Our target is a translation elongation factor-like protein from a Nitrospinota bacterium, possibly a single domain of it: MGENFIGRVIHYFPRVGVAGIELEGPLATGSRIHISGYTTDLDQIVDSMEVENKSIECASSGDRVAIRVEDRVRENDAIYLVTEKELTAA

We start from this 90-residue minibinder: MSESEEEEEELLRDYVRQVLQFLRERNPKIPENLNVEELVPVVKKYFREDPGPGIYFDIFLRLLKFADEGKSLEAFEKELEEWWKKKKEQ

Predicted starting complex, target first:
Amino acid sequence: MGENFIGRVIHYFPRVGVAGIELEGPLATGSRIHISGYTTDLDQIVDSMEVENKSIECASSGDRVAIRVEDRVRENDAIYLVTEKELTAA
Amino acid sequence: MSESEEEEEELLRDYVRQVLQFLRERNPKIPENLNVEELVPVVKKYFREDPGPGIYFDIFLRLLKFADEGKSLEAFEKELEEWWKKKKEQ
């Protein structure tokens, strides 16, 4: 319940709003993620992922994938998978 | 040149400049002929043929590897062409 760490930002491409990330846990398109760092607090849905220039639906620990991000992120920002159980805390 | 082609060229130049800055900060022995003017022509077609976000990270990772290995720009260009050919075949 809550957030599970699943990876980190490797690099951010600001003009196109893309982050390259390295995963330490599973991630699927449609999942909600939280990207957190010293200056970063970003909550979003993963609309698409790409590995080796191919769209994929699921990625695993050890994969390096590209995702669109809705705001600036920084190198080494932590990425958490957000579960629905946290949504009922209110 | 059309406005969209000028915007694409400027985006690509910014991308290459950003990546080169990243590489030089981490590897001070990067060859001087690895510069914006030499790299843009080498990578340009891949960005035109794949408008998705993943190409930015894919090319970034390949540049990172070549900078670590110290290979020539010609070798890098050849390896990019081989990679792209395999992608189309899949």

Every structure here, and every shift in binding, comes from computation rather than experiment.

The binder's third helix lies across the target's strands. Its Phe57 rests against the target's Ile10, Phe13, Gly20, Arg64, Val65 and Ala66, flanked by its own Tyr56, Phe60 and Leu61. The first helix reaches the target's His11, Phe13, Arg15 and Glu75. On another side, binder Asp58, Arg62, Trp83 and Gln90 meet the target loop from Glu52 to Lys54. Each round changes the binder and compares the result with the current lead, initially this design.

## Round 1: positions 18 and 61

Changing glutamine 18 to arginine and leucine 61 to threonine gives a design that ranks far worse. Gln18, in the first helix, hydrogen-bonds to the target's His11, and Leu61 leans on the target's Arg64. The variant cannot be placed reliably, so we cannot say what replaces those contacts.

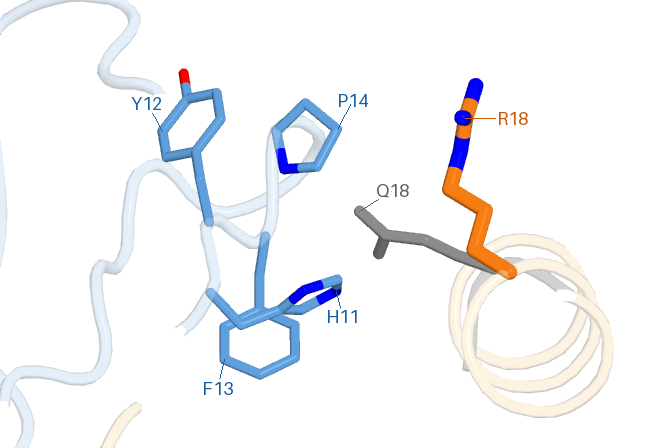
Glutamine 18 to arginine near the target's His11 and Phe13, overlaid on the earlier pose, with the old side chain gray, the new one orange and target residues blue. Throughout, dashed lines are the polar contacts of just the one model drawn; the description keeps to bonds found in a majority of the models.

## Round 2: positions 53 and 61

With proline 53 to alanine and leucine 61 to phenylalanine, binding is predicted to be weaker. Both sit in the third helix, touching the target's Val18 and Arg64 respectively. The new pose is uncertain; lost proline rigidity or crowding by the ring could contribute.

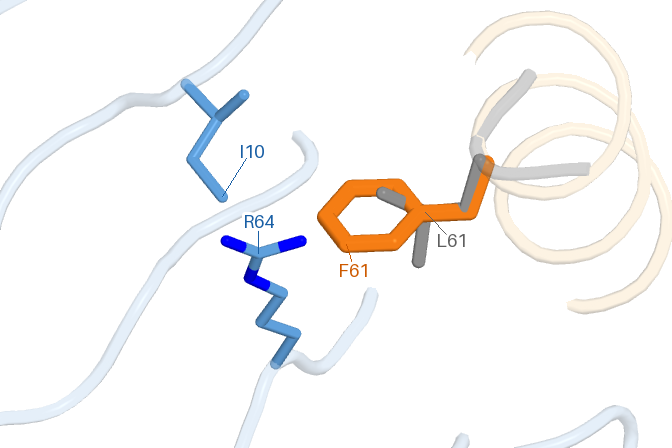
Leucine 61 to phenylalanine by the target's Ile10 and Arg64, overlaid on the earlier pose.

## Round 3: positions 57 and 83

Next come phenylalanine 57 to valine and tryptophan 83 to leucine, and the design ranks worse. No dependable pose emerges. Valine probably covers less of the target's strands, and leucine cannot reproduce the hydrogen bond from Trp83, in the fourth helix, to the target's Glu52.

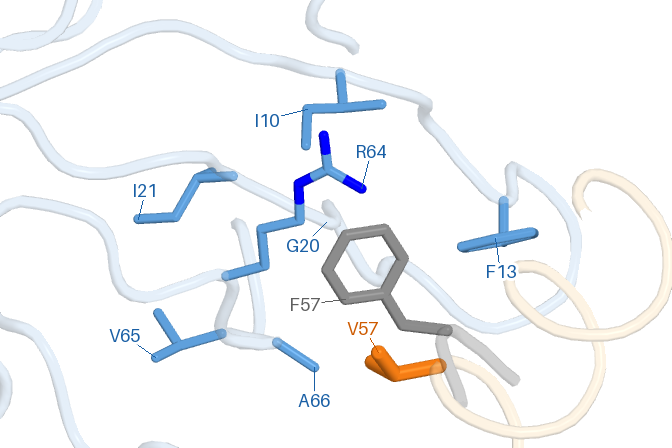
Phenylalanine 57 to valine among the target's Ile10, Phe13, Gly20 and Ala66, overlaid on the earlier pose.

## Round 4: positions 55 and 60

Isoleucine 55 to asparagine, together with phenylalanine 60 to serine, is predicted to be strongly deleterious. Ile55 only grazes the target's Glu50, but Phe60 covers its Ile10, His11 and Phe13. Placement becomes uncertain, though a small polar serine seems a poor substitute for that ring.

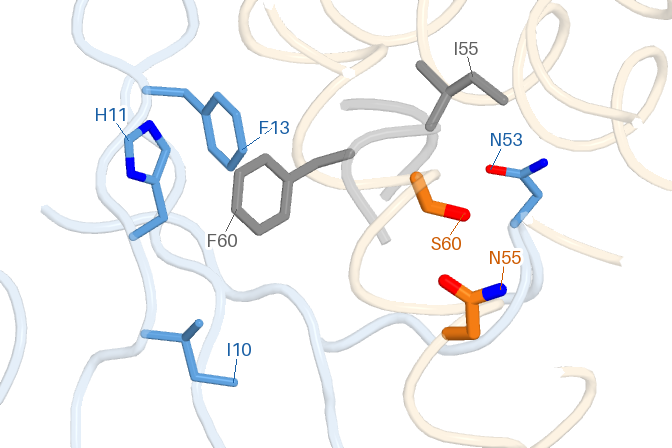
Phenylalanine 60 to serine and isoleucine 55 to asparagine, with the target's Ile10, His11, Phe13 and Asn53.

## Round 5: positions 18 and 56

After glutamine 18 to valine and tyrosine 56 to isoleucine, the binder is predicted to bind much more weakly. Valine cannot hydrogen-bond to the target's His11, and isoleucine lacks the ring that lies against the target's Phe13 and Val16. Without a trustworthy pose, either explanation is tentative.

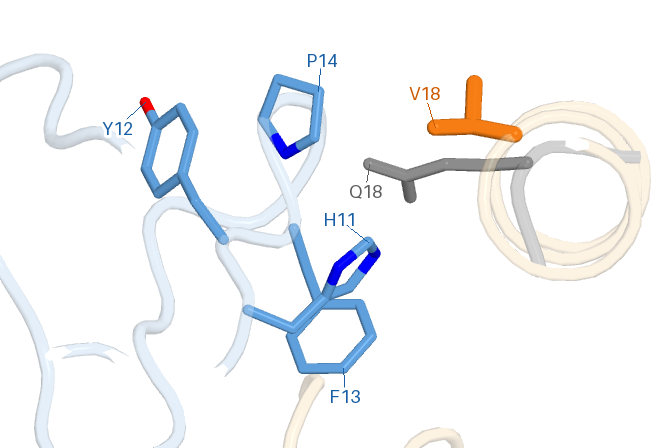
Glutamine 18 to valine beside the target's His11 and Phe13, overlaid on the earlier pose.

## Round 6: positions 55 and 62

The pairing of isoleucine 55 to proline with arginine 62 to phenylalanine ranks far worse. Phenylalanine cannot keep Arg62's salt bridge to the target's Glu52, and proline may disturb the third helix. The modelled complex is too uncertain to tell.

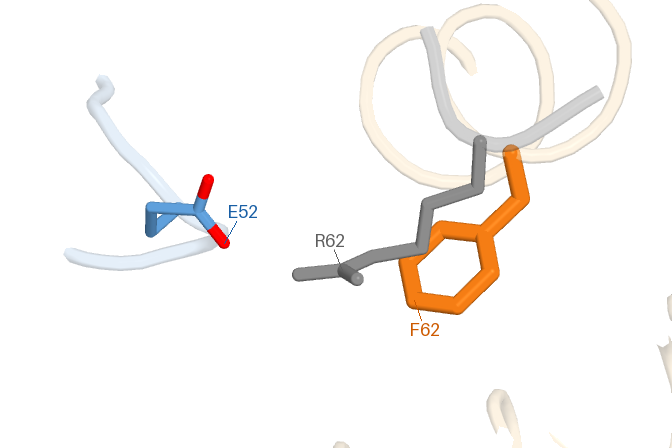
Arginine 62 to phenylalanine opposite the target's Glu52, overlaid on the earlier pose.

## Round 7: positions 15 and 56

For tyrosine 15 to alanine and tyrosine 56 to methionine, predicted binding is far weaker. These rings approach the target's Phe13 from the first and third helices. The variant's position is unresolved, but it plausibly suffers from having less aromatic surface around that residue.

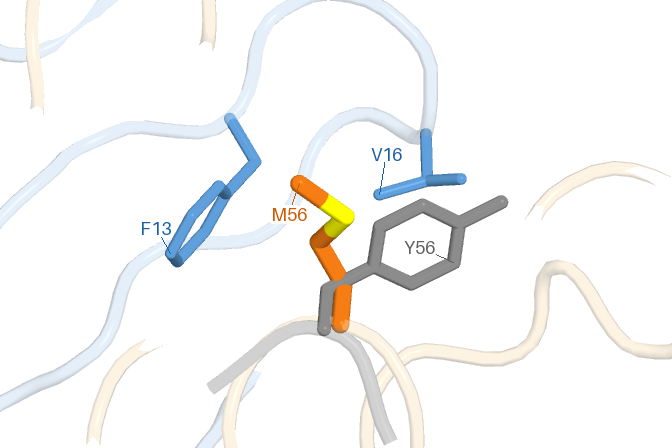
Tyrosine 56 to methionine, with the target's Phe13 and Val16.

## Round 8: positions 18 and 86

With glutamine 18 to aspartate and lysine 86 to arginine, the design ranks better and becomes the current lead. Asp18 keeps the hydrogen bond to the target's His11 and now also nestles against it; a short carboxylate may suit that histidine. Neither residue at 86 holds a steady target contact. The backbone of binder Ile55 also gains a hydrogen bond to the target's Asn53, and the two changes share the credit.

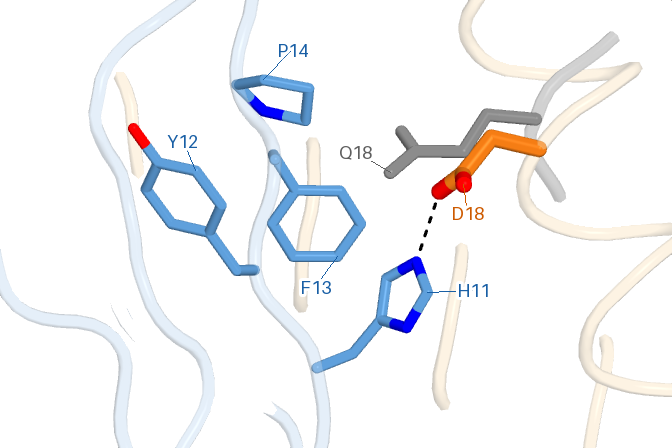
Glutamine 18 to aspartate beside the target's His11, Tyr12, Phe13 and Pro14.

## Round 9: positions 26 and 57

Arginine 26 to lysine plus phenylalanine 57 to leucine is predicted to be deleterious. In the current lead, the first helix's Arg26 forms a salt bridge with the target's Glu75, which lysine only brushes. Leu57 still meets the target's Gly20 and Arg64 through Ala66, but loses Ile10 and Phe13. Keeping charge or hydrophobicity seems insufficient without the reach.

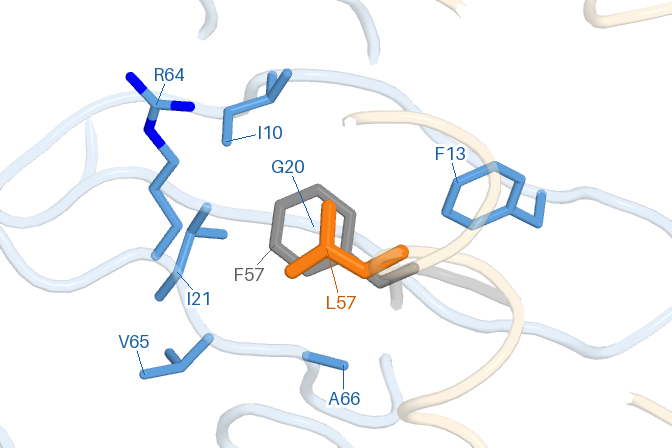
Phenylalanine 57 to leucine among the target's Ile10, Phe13, Gly20 and Ala66.

## Round 10: positions 26 and 56

Combining arginine 26 to lysine with tyrosine 56 to alanine also ranks worse. Lysine has no lasting hold on the target's Glu75, and Ala56 touches the target's Phe13 but no longer Val16. Binder Asp50 also loses its close fit against the target's Asn53. Any of these losses could matter.

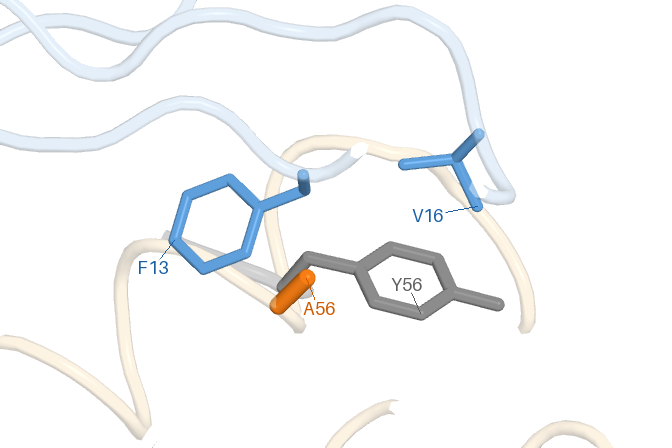
Tyrosine 56 to alanine, with the target's Phe13 and Val16.

## Round 11: positions 15 and 22

Taking tyrosine 15 to glutamine and phenylalanine 22 to valine, we get much weaker predicted binding. The first helix gives up rings that meet the target's Phe13, His11 and Glu75. That may loosen its seating, although no reliable pose is available to check.

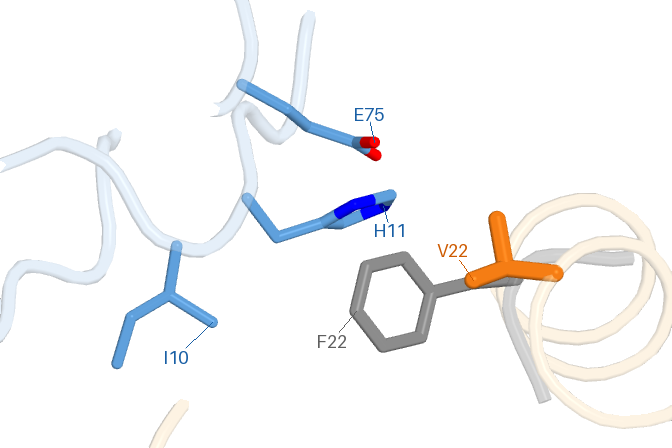
Phenylalanine 22 to valine near the target's Ile10, His11 and Glu75, overlaid on the earlier pose.

## Round 12: positions 57 and 83

Phenylalanine 57 to methionine, alongside tryptophan 83 to phenylalanine, ranks far worse. Methionine keeps the target's Ile10, Phe13 and Gly20 but loses Arg64 through Ala66, roughly the reverse of leucine. Phe83, lacking tryptophan's ring nitrogen, drops the hydrogen bond to the target's Glu52 and finds no steady replacement.

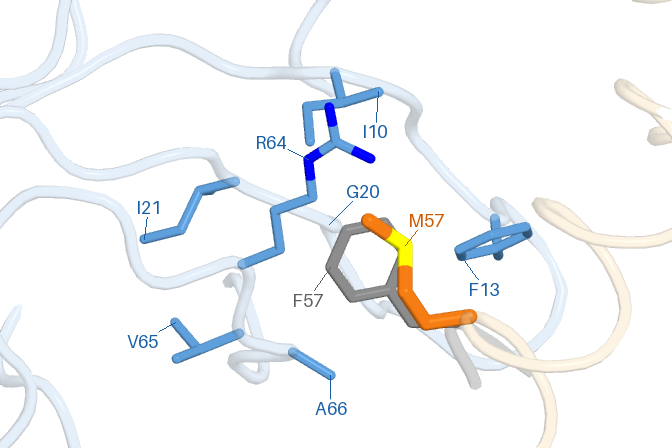
Phenylalanine 57 to methionine among the target's Ile10, Phe13, Gly20 and Ala66.

## Round 13: positions 50 and 55

Aspartate 50 to tyrosine and isoleucine 55 to valine are together predicted to be about neutral, so the current lead stays. Tyr50, in a binder loop, keeps aspartate's contacts with the target's Asn53 and adds a hydrogen bond to its backbone. However, Val55 loses the backbone hydrogen bond and only skims Asn53, and binder Asp58 no longer presses against it. Gains and losses may cancel.

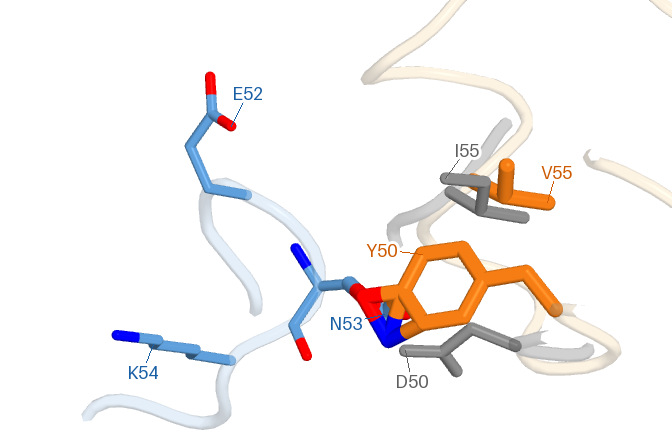
Aspartate 50 to tyrosine and isoleucine 55 to valine, with the target's Glu52, Asn53 and Lys54.

## Round 14: positions 18 and 60

With aspartate 18 to threonine and phenylalanine 60 to tyrosine, the binder is predicted to bind far more weakly. Thr18 loses the target's His11, while Tyr60 retains phenylalanine's partners. Binder Asp58 also slips from its fit against the target's Asn53. The lost histidine bond is an obvious suspect, but the added hydroxyl at 60 could carry a cost too.

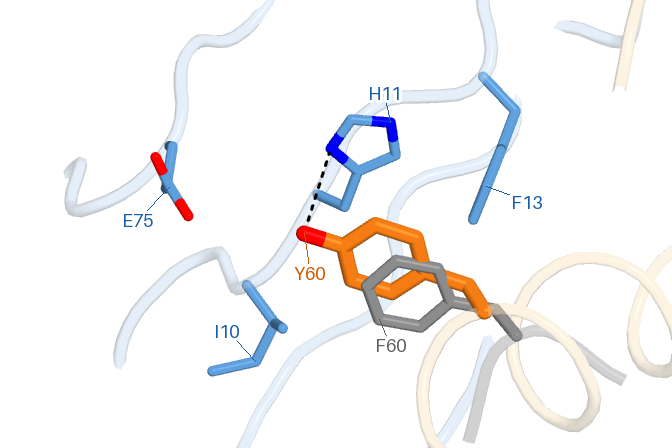
Phenylalanine 60 to tyrosine, with the target's Ile10, His11, Phe13 and Glu75.

## Round 15: positions 52 and 87

With glycine 52 to asparagine and lysine 87 to valine, the binder is predicted to bind far more tightly, and this becomes the current lead. Where the loop glycine hardly reaches the target's Asn53, asparagine hydrogen-bonds to it. In the fourth helix, Val87 trades lysine's hydrogen bond to the backbone of target Glu52 for close contact with Glu52 and Asn53.

Binder Trp84 now meets that Asn53 too, while binder Asp50 and Ile55 give up contacts with it, and binder Pro53 gains the target's Val16 and loses its Arg68. The benefit plausibly comes from enclosing the target loop with both polar and nonpolar partners.

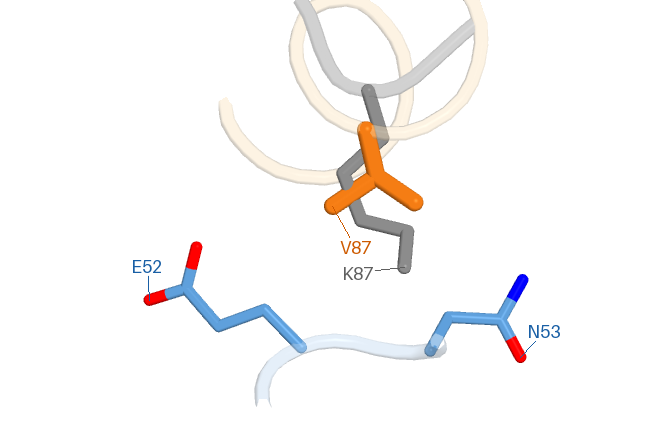
Lysine 87 to valine beside the target's Glu52 and Asn53.

## Round 16: positions 22 and 57

Changing phenylalanine 22 to arginine and phenylalanine 57 to isoleucine is predicted to be strongly deleterious. Arg22 keeps touching the target's His11 and forms a salt bridge with Glu75, but binder Arg26 loses its own. Ile57 picks up the target's Ala19 while losing Ile10, Arg64 and Val65, and binder Phe60 also loses Ile10. New contacts from binder Val19 and Pro53 apparently do not compensate.

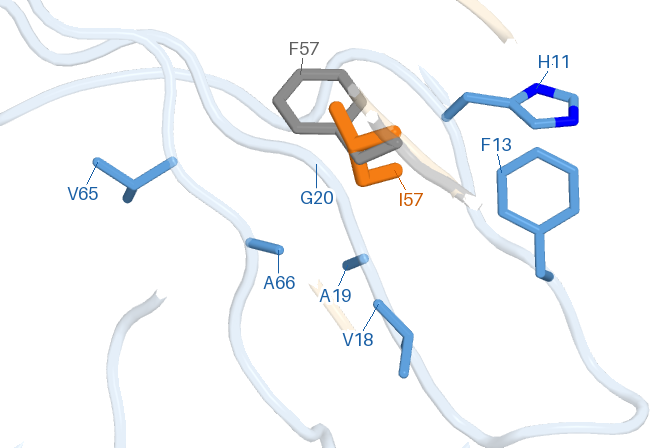
Phenylalanine 57 to isoleucine among the target's Phe13, Ala19, Gly20 and Ala66.

## Round 17: positions 22 and 58

The design with phenylalanine 22 to glutamine and aspartate 58 to proline ranks far worse. Gln22 keeps the target's His11 but not Glu75. Pro58 still touches the target's Glu52, yet loses aspartate's hydrogen bonds to the backbone of Glu52 and Asn53. Binder Gly54, Phe60 and Val87 shed contacts as well, though Ile55 gains one, suggesting that proline may distort the third helix.

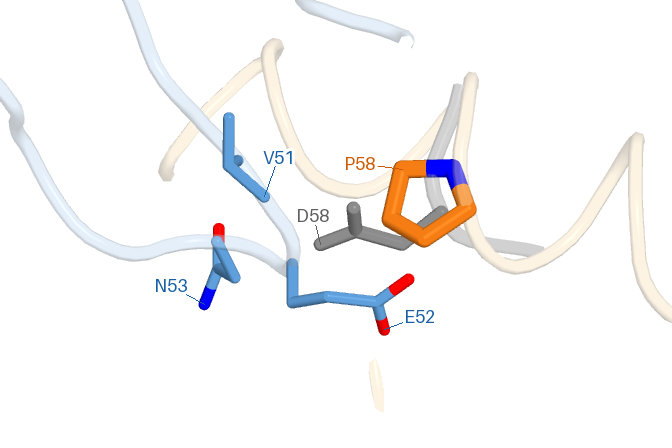
Aspartate 58 to proline facing the target's Val51, Glu52 and Asn53.

## Round 18: positions 21 and 50

Glutamine 21 to aspartate with aspartate 50 to serine ranks better, giving a new lead. Position 21, in the first helix, has no steady target contact before or after. Asp50 has none in the previous lead either, whereas Ser50 hydrogen-bonds to the target's Asn53. That bond, and less negative charge near an acidic patch, may explain the gain, but neither change is tested alone.

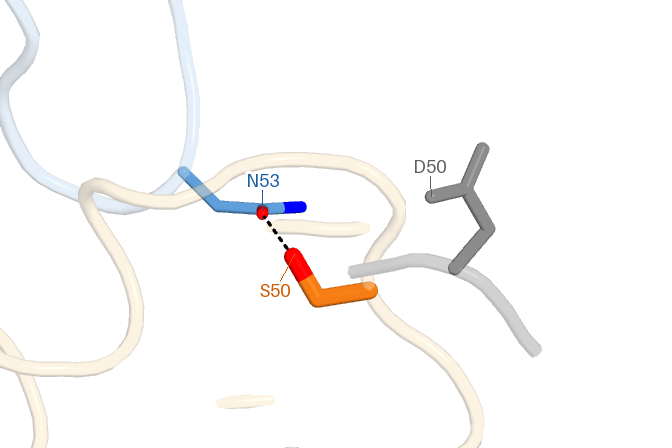
Aspartate 50 to serine by the target's Asn53, with the old binder overlaid on the new pose.

## What this target wants

The best design overall carries the changes from rounds 8, 15 and 18: Asp18, Asp21, Ser50, Asn52, Arg86 and Val87. It ranks far better than the start, and its interface is predicted with confidence.

Its sequence is: MSESEEEEEELLRDYVRDVLDFLRERNPKIPENLNVEELVPVVKKYFRESPNPGIYFDIFLRLLKFADEGKSLEAFEKELEEWWKRVKEQ

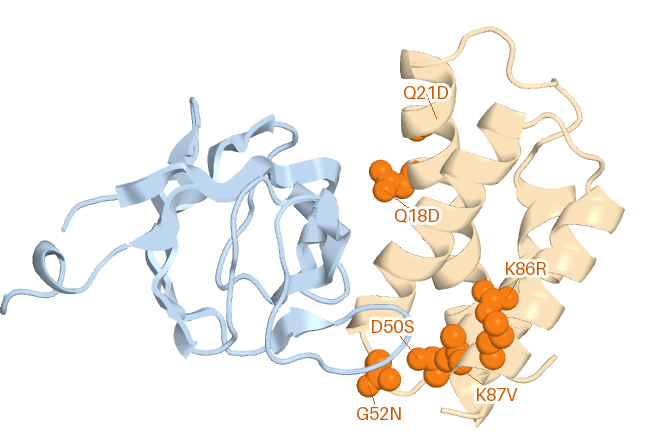
The final complex, with the target pale blue, the binder pale orange and side chains that differ from the start as orange spheres.

Because changes come in pairs, lessons about single positions are inferences. Over the target's strands, the predictions favor keeping the binder's aromatic rings at 15, 22, 56, 57 and 60, along with Leu61. Phenylalanine at 57 spans a patch that leucine, methionine and isoleucine each cover only partly. Beside this core, they favor aspartate at binder position 18 for the target's His11, and arginine at 26 for its Glu75.

Around the target's Glu52 and Asn53, they favor small, neutral hydrogen-bonding residues at binder positions 50 and 52, Asp58 for the loop's backbone, Arg62 and Trp83 for the glutamate, and a compact nonpolar side chain at 87.

The predictions argue against shrinking the core rings, adding prolines to the third helix, or assuming that a similar residue will preserve a contact. Overall, they favor an intact aromatic core with a closer fit around its polar rim.